# Designing a minibinder for a SnoaL-like protein

A lone histidine sits in a loop at this site on a SnoaL-like domain-containing protein, beside a helix rich in small side chains. The binder is a helical miniprotein of 67 residues.

Target sequence: MTAHTTAAAARIAPALTRWQQGIGAGDLDRIASAFTTDALFQGLLPEHSIGRAGVVAYYASQPVPLTVEYDVLRAHDLGDDAVVAYLEALFHLEGRDDIVTHLTLVFEREADDLLISHYHVSRVN

Starting binder: SEEKEEEKRKLLEKIFEKFFGNEPRQYAQQIDTFLKNDDKLKKYLKYLKKSKEIDDEIIDALFKLLD

Co-folded model of the target and the binder:
């Protein structure tokens, strides 16, 4: 399914670019724009949040500047309006050790955009 | 002041309860970061004011405590 995986990966790239660029710039509006309005978000804490404000609180409250690099390892279309993807993401924390993670992300269409509606991360290292 | 810090904490807990439920200890680290860094808190409040996900009364009260 390499061709279908590549096509699904292309569909989610705009949201992932907003997410990555927003994090690296500390741009809360750009981070929020990568997520659906009612996104379910679970960061590296066991609790989840609902909505963009919870996502933004998570990233705005990081103690040091943060950047992220990622690979989309799997991406599968769930019809025209959704994609499920599995990523490896490397978070660079200023002055601290990197955090290697695996992400499961669901993207859902909101208006004309395919945005992150579900975010679940586990730490590898 | 200690009184202002405690008032900021209570208002932030109300915001977080809206998005994270009734378990404030589970996000205490995030709240502590905002209490220790007025610039981060102001930046988050500016986002919240624009997004209209939270009542303006809570946001405005926090801004007043930062002035």
């Amino acid at each position: 399914m390499t061709a279908h995986t590549t096509a699904a990966a292309a569909r989610i790239a705009p949201a992932l670019t907003r997410w990555q660029q927003g994090i690296g710039a500390g741009d809360l509006d750009r981070i929020a724009s990568a997520f659906t309005t009612d996104a379910l978000f679970q960061g590296l804490l066991p609790e989840h949040s609902i909505g963009r404000a919870g996502v933004v609180a998570y990233y705005a409250s990081q103690p040091v500047p943060l950047t992220v690099e990622y690979d989309v390892l799997r991406a599968h279309d769930l019809g025209d309006d959704a994609v499920v993807a599995y990523l490896e993401a490397l978070f660079h924390l200023e002055g601290r050790d990197d955090i290697v993670t695996h992400l499961t992300l669901v993207f859902e269409r909101e208006a004309d955009d395919l945005l992150i509606s579900h975010y679940h991360v586990s730490r590898v290292n | 002041s200690e009184e202002k810090e405690e008032e900021k904490r209570k208002l932030l807990e109300k915001i977080f309860e809206k998005f994270f439920g009734n378990e404030p200890r589970q996000y205490a680290q995030q709240i502590d970061t905002f209490l220790k860094n007025d610039d981060k808190l102001k930046k988050y409040l500016k986002y919240l004011k624009k997004s209209k996900e939270i009542d303006d009364e809570i946001i405005d009260a926090l801004f007043k405590l930062l002035d």

Every structure here is computed, and every binding outcome is inferred from those models rather than measured. Each round mutates the best design so far. Residues belong to the binder unless labelled as the target's.

## Round 1

Problem: If K40Q/L48K were built, would it bind better than the starting design?

Solution: Probably not; it is predicted to fall far short. In helix 3, K40 originally hydrogen-bonds to the backbone of target Q62, and L48 grazes target A53. The variant cannot be placed reliably on the target, so there are no new contacts to explain the loss.

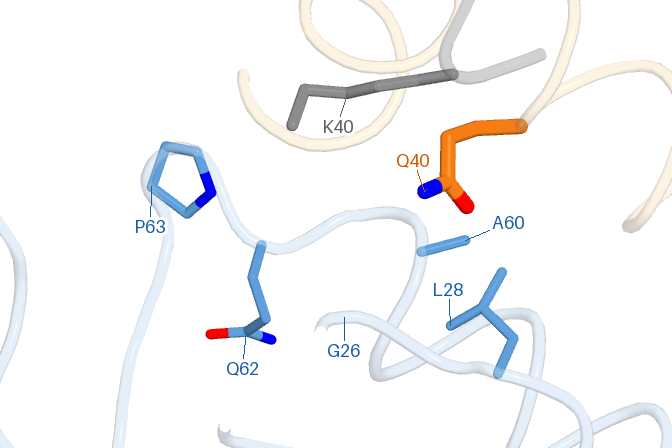
K40Q near target A60, Q62 and P63, with the old side chain gray, the new one orange and target residues blue. Throughout, dashed lines are the polar contacts of just the one model drawn; the discussion ignores those that don't recur across predictions.

## Round 2

Problem: What impact does Q30K/Y44R have on binding strength?

Solution: Predicted strength drops sharply. Q30 rests on target S61, while Y44 covers target V56, A57 and A60 and hydrogen-bonds to the backbone of target A53. No dependable pose emerges after mutation, perhaps because two positive charges suit this largely nonpolar helix face poorly.

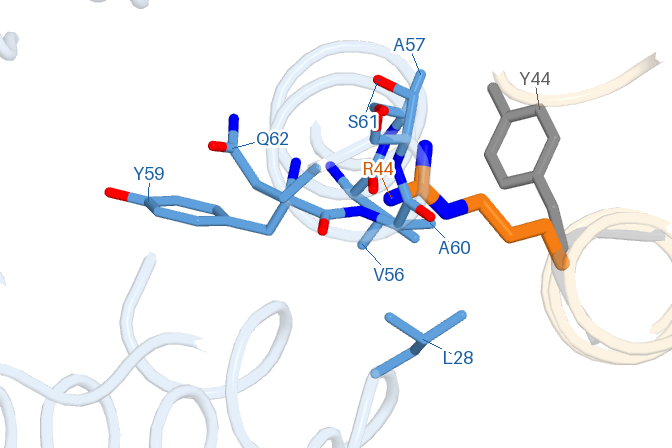
Y44R laid onto the earlier design's pose, near target V56, A57 and A60.

## Round 3

Problem: Should K40R/L48S be considered a gain-of-binding variant?

Solution: No, it is expected to lose binding. R40 keeps the backbone hydrogen bond to target Q62 and adds others to target A60 and V64, while S48 gives up a faint contact. Elsewhere, F16 leaves target A57 and F19 loses its backbone bond with target I50. These losses in helix 1 may outweigh the new bonds.

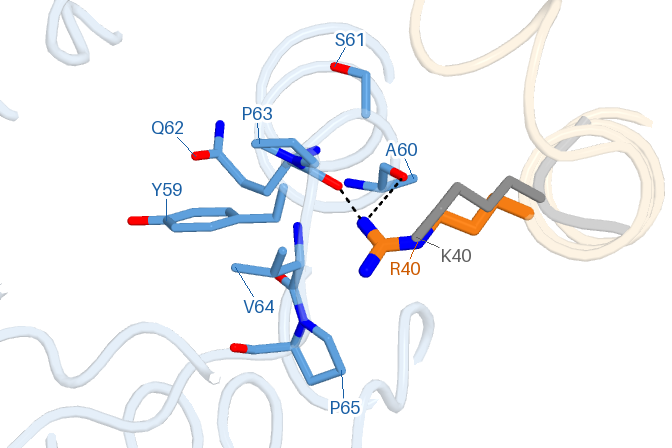
K40R beside target A60, Q62 and V64.

## Round 4

Problem: Would K43E/Y44L beat the starting design at binding the target?

Solution: Probably not; the prediction is far worse. E43 still touches target L28 but cannot donate lysine's hydrogen bond to the backbone of target G26. Of the tyrosine's partners, L44 retains only target A57. Helix 3 thus loses both polar bonds and packing, and either could matter.

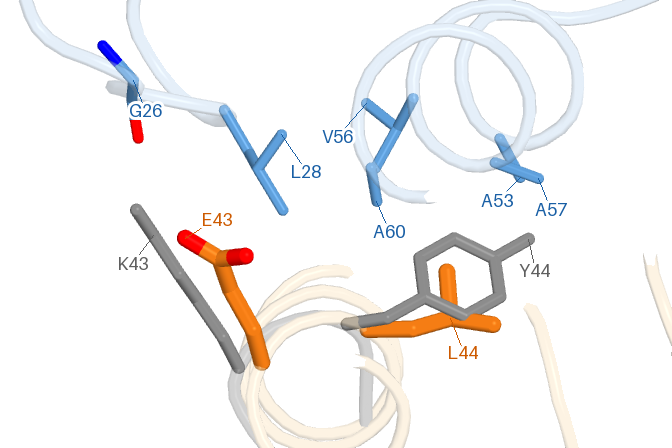
Y44L and K43E with target G26, L28, A53 and A57.

## Round 5

Problem: How does Q30I/I54V affect binding strength?

Solution: Computed strength increases, and both mutations are carried forward. I30 keeps glutamine's contact with target S61 and also reaches target A57, whose methyl group suits a hydrophobic neighbour. Loop position 54 has no lasting target contact before or after. Q30I is the likelier cause, though it is not tested alone.

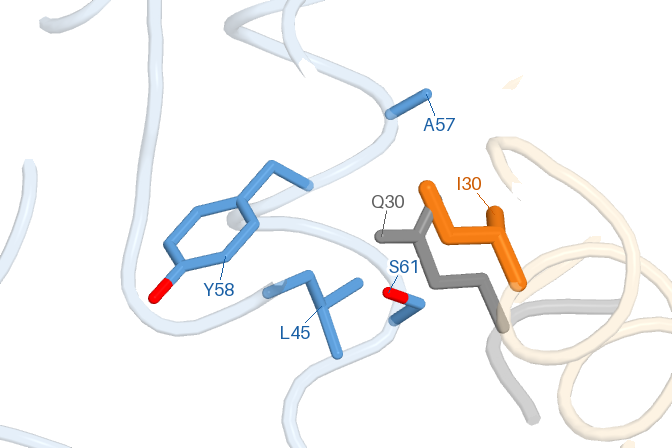
Q30I near target L45, A57, Y58 and S61.

## Round 6

Problem: Does Q26A/E53D count as a gain-of-binding variant?

Solution: No, it loses heavily in the prediction. Beforehand, Q26 meets target E47, and E53 lies against target A53 and hydrogen-bonds to its backbone. The variant docks differently, with A26 on target Y86 and D53 brushing target H76 and D77. Aspartate may be too short to preserve the original bond.

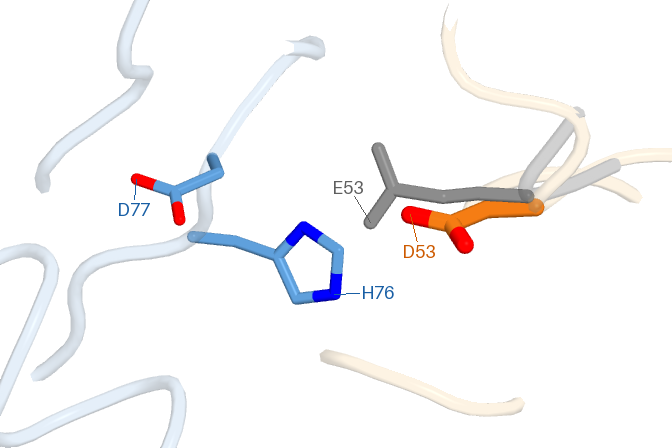
E53D near target H76 and D77, with the old binder laid onto the new pose.

## Round 7

Problem: Assuming Y47F/E53R were built, would it outperform the best design so far?

Solution: Probably not; its modelled binding is weaker. F47 keeps the tyrosine's contacts with target L28, D29, A32 and V56. R53 trades the hold on target A53 for a salt bridge with target D38. With ring packing preserved, the charge reversal is the more plausible cause.

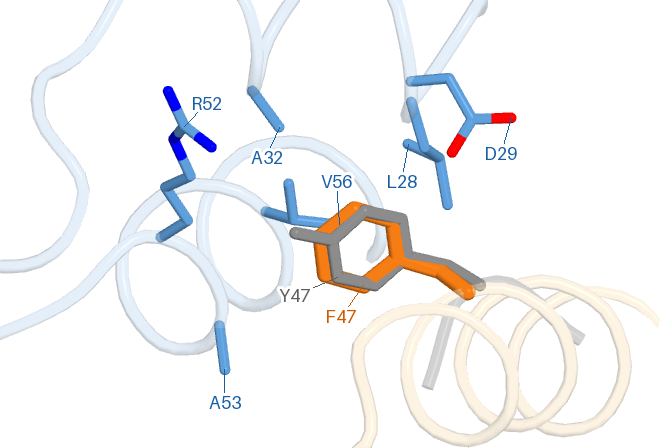
Y47F among target L28, D29, A32 and V56.

## Round 8

Problem: What does F20H/E53N do to binding strength?

Solution: Predicted strength decreases. F20 lies against target H48, the site's histidine, and target S49, whereas H20 hydrogen-bonds to the backbone of target I50 and G54. N53 only skims target A53, and F19 loses its backbone bond with target I50. The new bonds apparently do not repay these losses.

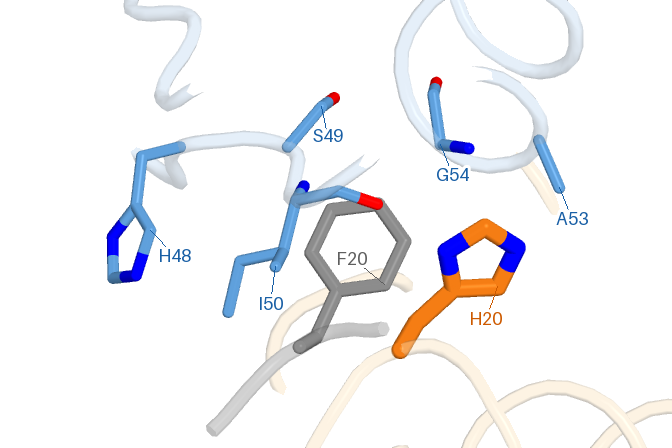
F20H with target H48, S49, I50 and G54.

## Round 9

Problem: Is F20A/Q29K a gain-of-binding variant?

Solution: No, the computed effect is about neutral. A20 gives up the ring's packing and scarcely reaches target H48, while K29, like glutamine, only grazes target L45. Y27 gains hydrogen bonds to the backbone of target H48 and S49, which may compensate. Neither mutation is kept.

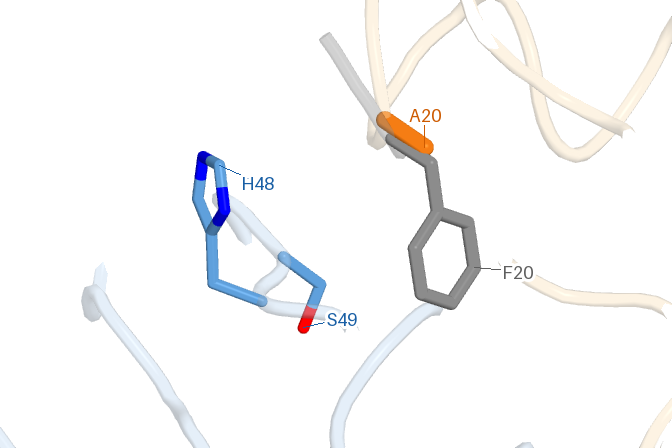
F20A beside target H48 and S49.

## Round 10

Problem: Would F20Y/E53F bind better than the best design so far?

Solution: Probably not; it is predicted to be much weaker. Y20 sits against target H48 and S49 as phenylalanine does. F53 still touches target A53, but the backbone hydrogen bond disappears. That bond, which a phenyl ring cannot supply, is the clearest candidate for the loss.

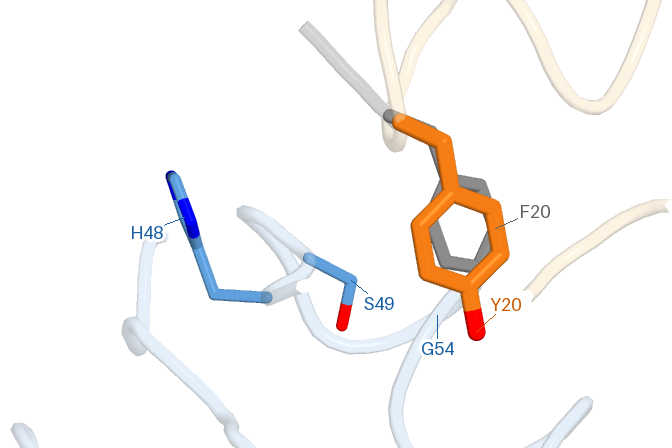
F20Y near target H48, S49 and G54.

## Round 11

Problem: What is the impact of F16M/F20Y on binding strength?

Solution: Modelled strength rises, and both mutations are kept. M16 preserves the contact with target A57. Y20 holds target H48 and S49 and adds packing and a backbone hydrogen bond at target G54, where the lack of a side chain leaves the backbone accessible. Neither mutation is isolated, but the contrast with round 10 casts further suspicion on E53F.

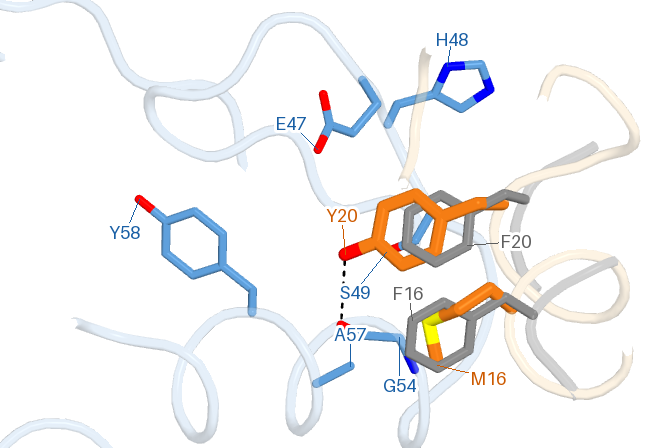
F20Y and F16M with target H48, S49, G54 and A57.

## Round 12

Problem: Should T33I/K43R be classed as a gain-of-binding variant?

Solution: No, predicted binding is about level, and the pair is dropped. I33 rests on target S61 as threonine does. R43 loses contact with target L28 but, being a donor like lysine, keeps the hydrogen bond to the backbone of target G26.

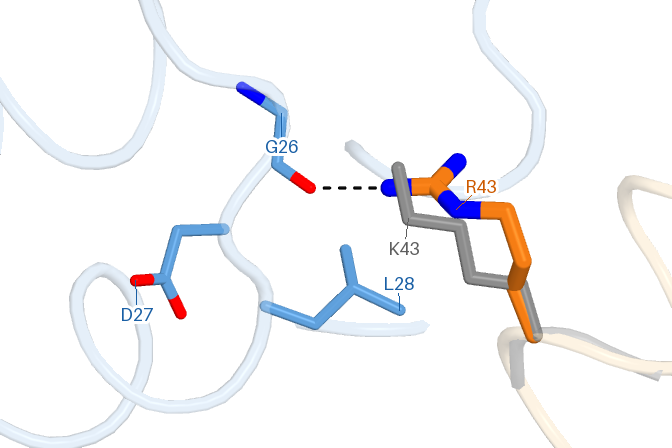
K43R beside target G26, D27 and L28.

## Round 13

Problem: If E17S/Q29P were made, would it beat the best design so far?

Solution: Most likely, yes; predicted binding improves, and both mutations go forward. Q29 hardly reaches target L45, whereas P29 settles against it, plausibly because its nonpolar ring suits leucine. K40 also gains contact with target P63, while E53 leaves target R52. Position 17 has no steady partner either way, though an indirect contribution remains possible.

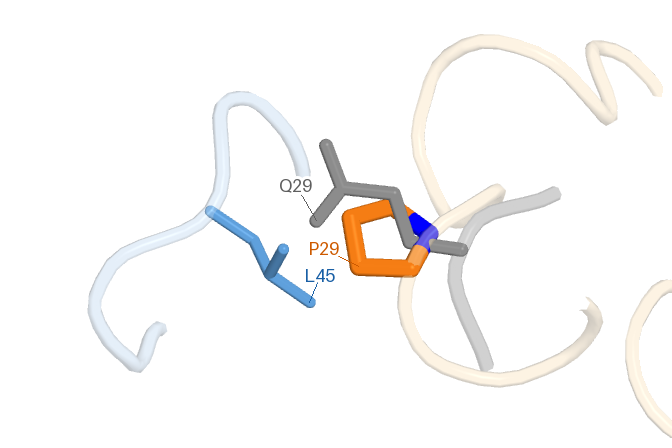
Q29P next to target L45.

## Round 14

Problem: How does Q26A/T33G change binding strength?

Solution: Computed strength is essentially unaffected, and neither mutation is adopted. A26 keeps target E47 but loses target P46. G33 gives up a backbone hydrogen bond and most contact with target S61. These contacts may be dispensable, or offset as E23 meets target E47 and K40 bonds to the backbone of target P63.

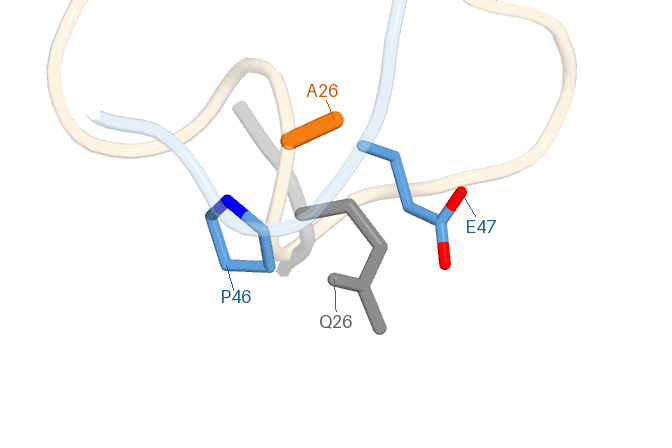
Q26A beside target P46 and E47.

## Round 15

Problem: Does F34S/E53Y qualify as a gain-of-binding variant?

Solution: No, a large loss is predicted. F34 spans target A57, A60 and S61, while the small, polar S34 merely brushes target S61. Y53 loses the hydrogen bond and most of the contact with target A53. Either change could account for the decline.

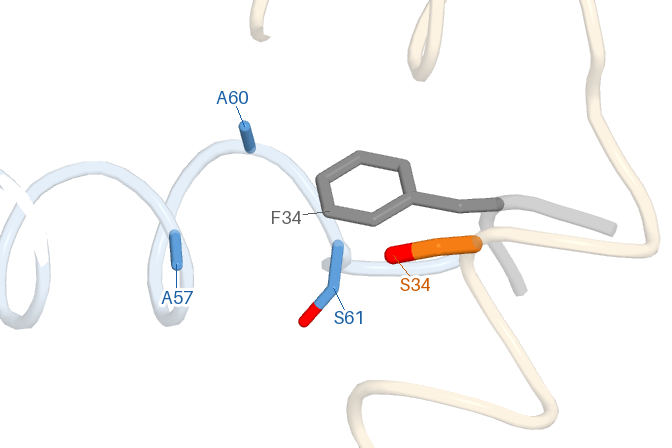
F34S facing target A57, A60 and S61.

## Round 16

Problem: Would Y44F/K50A outdo the best design so far?

Solution: Probably not; they are predicted to be even, so the design stays unchanged. F44 keeps target V56 and A57 but loses target A60 and the backbone bond to target A53. A50 gives up the salt bridge with target D29. Both the hydroxyl and that charge pair appear expendable here.

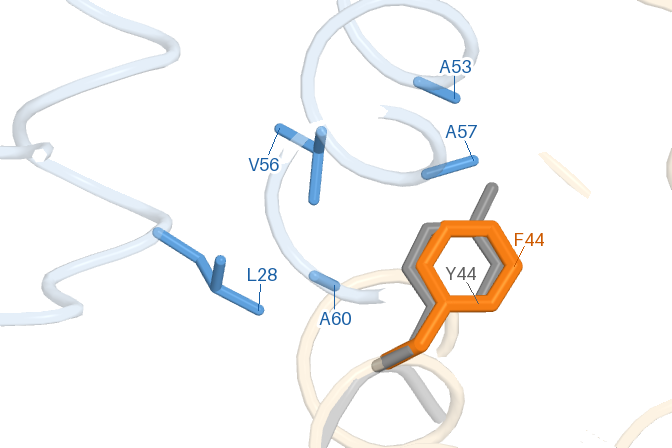
Y44F near target A53, V56, A57 and A60.

## Round 17

Problem: What effect does Y20T/E53W have on binding strength?

Solution: Expected strength falls steeply. The binder adopts another pose: position 20 moves from target H48, S49 and G54 to target Y86, and position 53 from target A53 to target H76 and V84. Removing two backbone-binding side chains together may undermine the original docking.

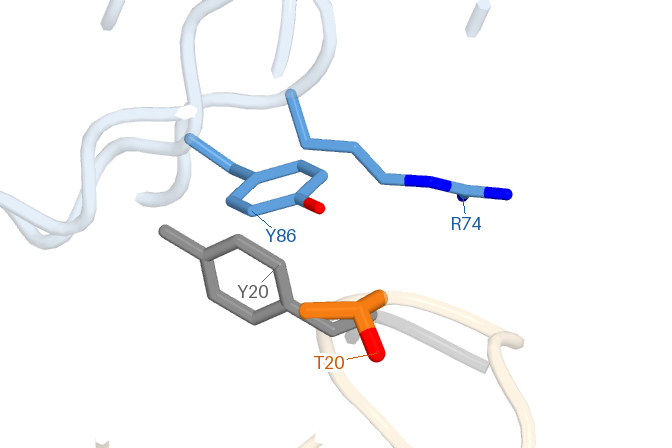
Y20T near target R74 and Y86, with the old binder laid onto the new pose.

## Round 18

Problem: Should Y20L/P29V be considered a gain-of-binding variant?

Solution: No, modelled binding is far weaker. L20 retains only target S49 and has no hydroxyl for the backbone of target G54. V29 loses target L45, as does I30, and F19 slips off target G54. Since alanine is tolerated at position 20 in round 9, this wider loosening may matter more than the missing ring alone.

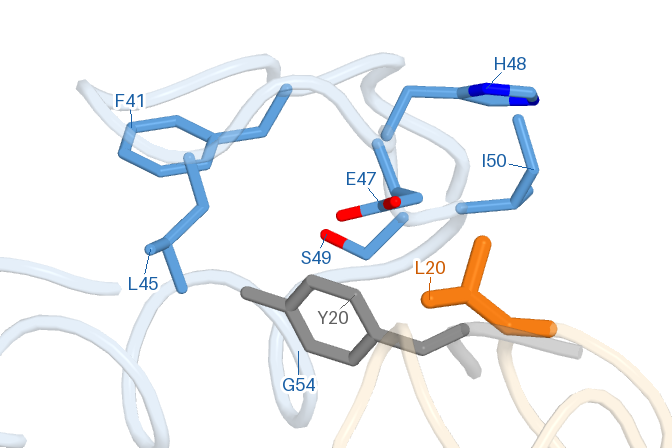
Y20L with target L45, H48, S49 and G54.

## Round 19

Problem: Assuming Y47S/L48A were built, would it beat the best design so far?

Solution: Probably not; it is predicted to trail by a wide margin. Y47 covers target L28, A32, A53 and V56. S47 keeps only target L28 and adds a hydrogen bond to target D29, while A48 loses a faint touch on target A53. The polar bond seems a poor substitute for covering this hydrophobic patch.

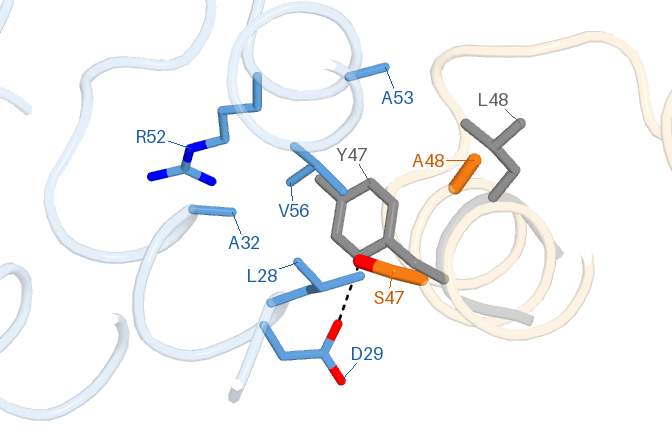
Y47S and L48A with target L28, D29, A32, A53 and V56.

## The final design

The overall best is the design from round 13, carrying F16M/E17S/F20Y/Q29P/Q30I/I54V. It is predicted to bind far better than the start, with a confidently modelled interface.

Final binder: SEEKEEEKRKLLEKIMSKFYGNEPRQYAPIIDTFLKNDDKLKKYLKYLKKSKEVDDEIIDALFKLLD

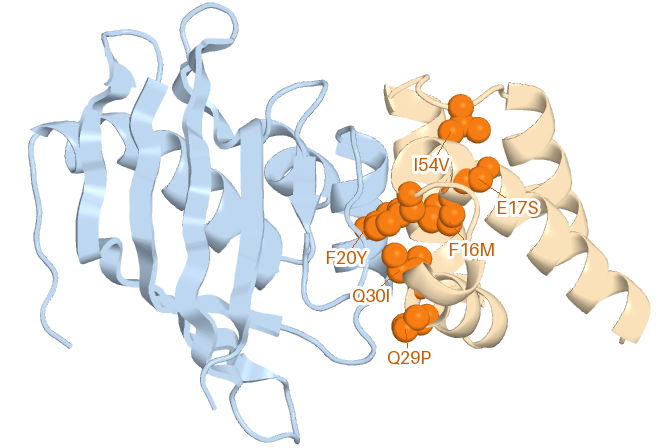
The final complex, with the target pale blue, the binder pale orange and side chains that differ from the start as orange spheres.

## What this target wants

The predictions favor nonpolar cover for the target helix around A57, supplied by the binder's M16, I30, F34 and Y44. They also favor a ring at position 47 over target L28, A32 and V56, and proline at position 29 against target L45. At position 44, phenylalanine appears to serve as well as tyrosine. Because mutations come in pairs, these preferences are inferences.

The favored polar contacts mostly reach the target's backbone: F19 bonds through its own backbone to target I50, Y20 to target G54, K40 to target Q62, K43 to target G26, and E53 to target A53. Tyrosine is the best-supported choice at position 20, lysine at 40, and lysine or arginine at 43. Positions 26, 33 and 50 look more forgiving.

The predictions argue against replacing E53, since every variant that does so fares worse. The same holds, on thinner evidence, for K40 and L48. They also disfavor serine at position 34 or 47, arginine or leucine at 44, and new hydrogen bonds gained at the cost of broad packing or the F19 backbone bond.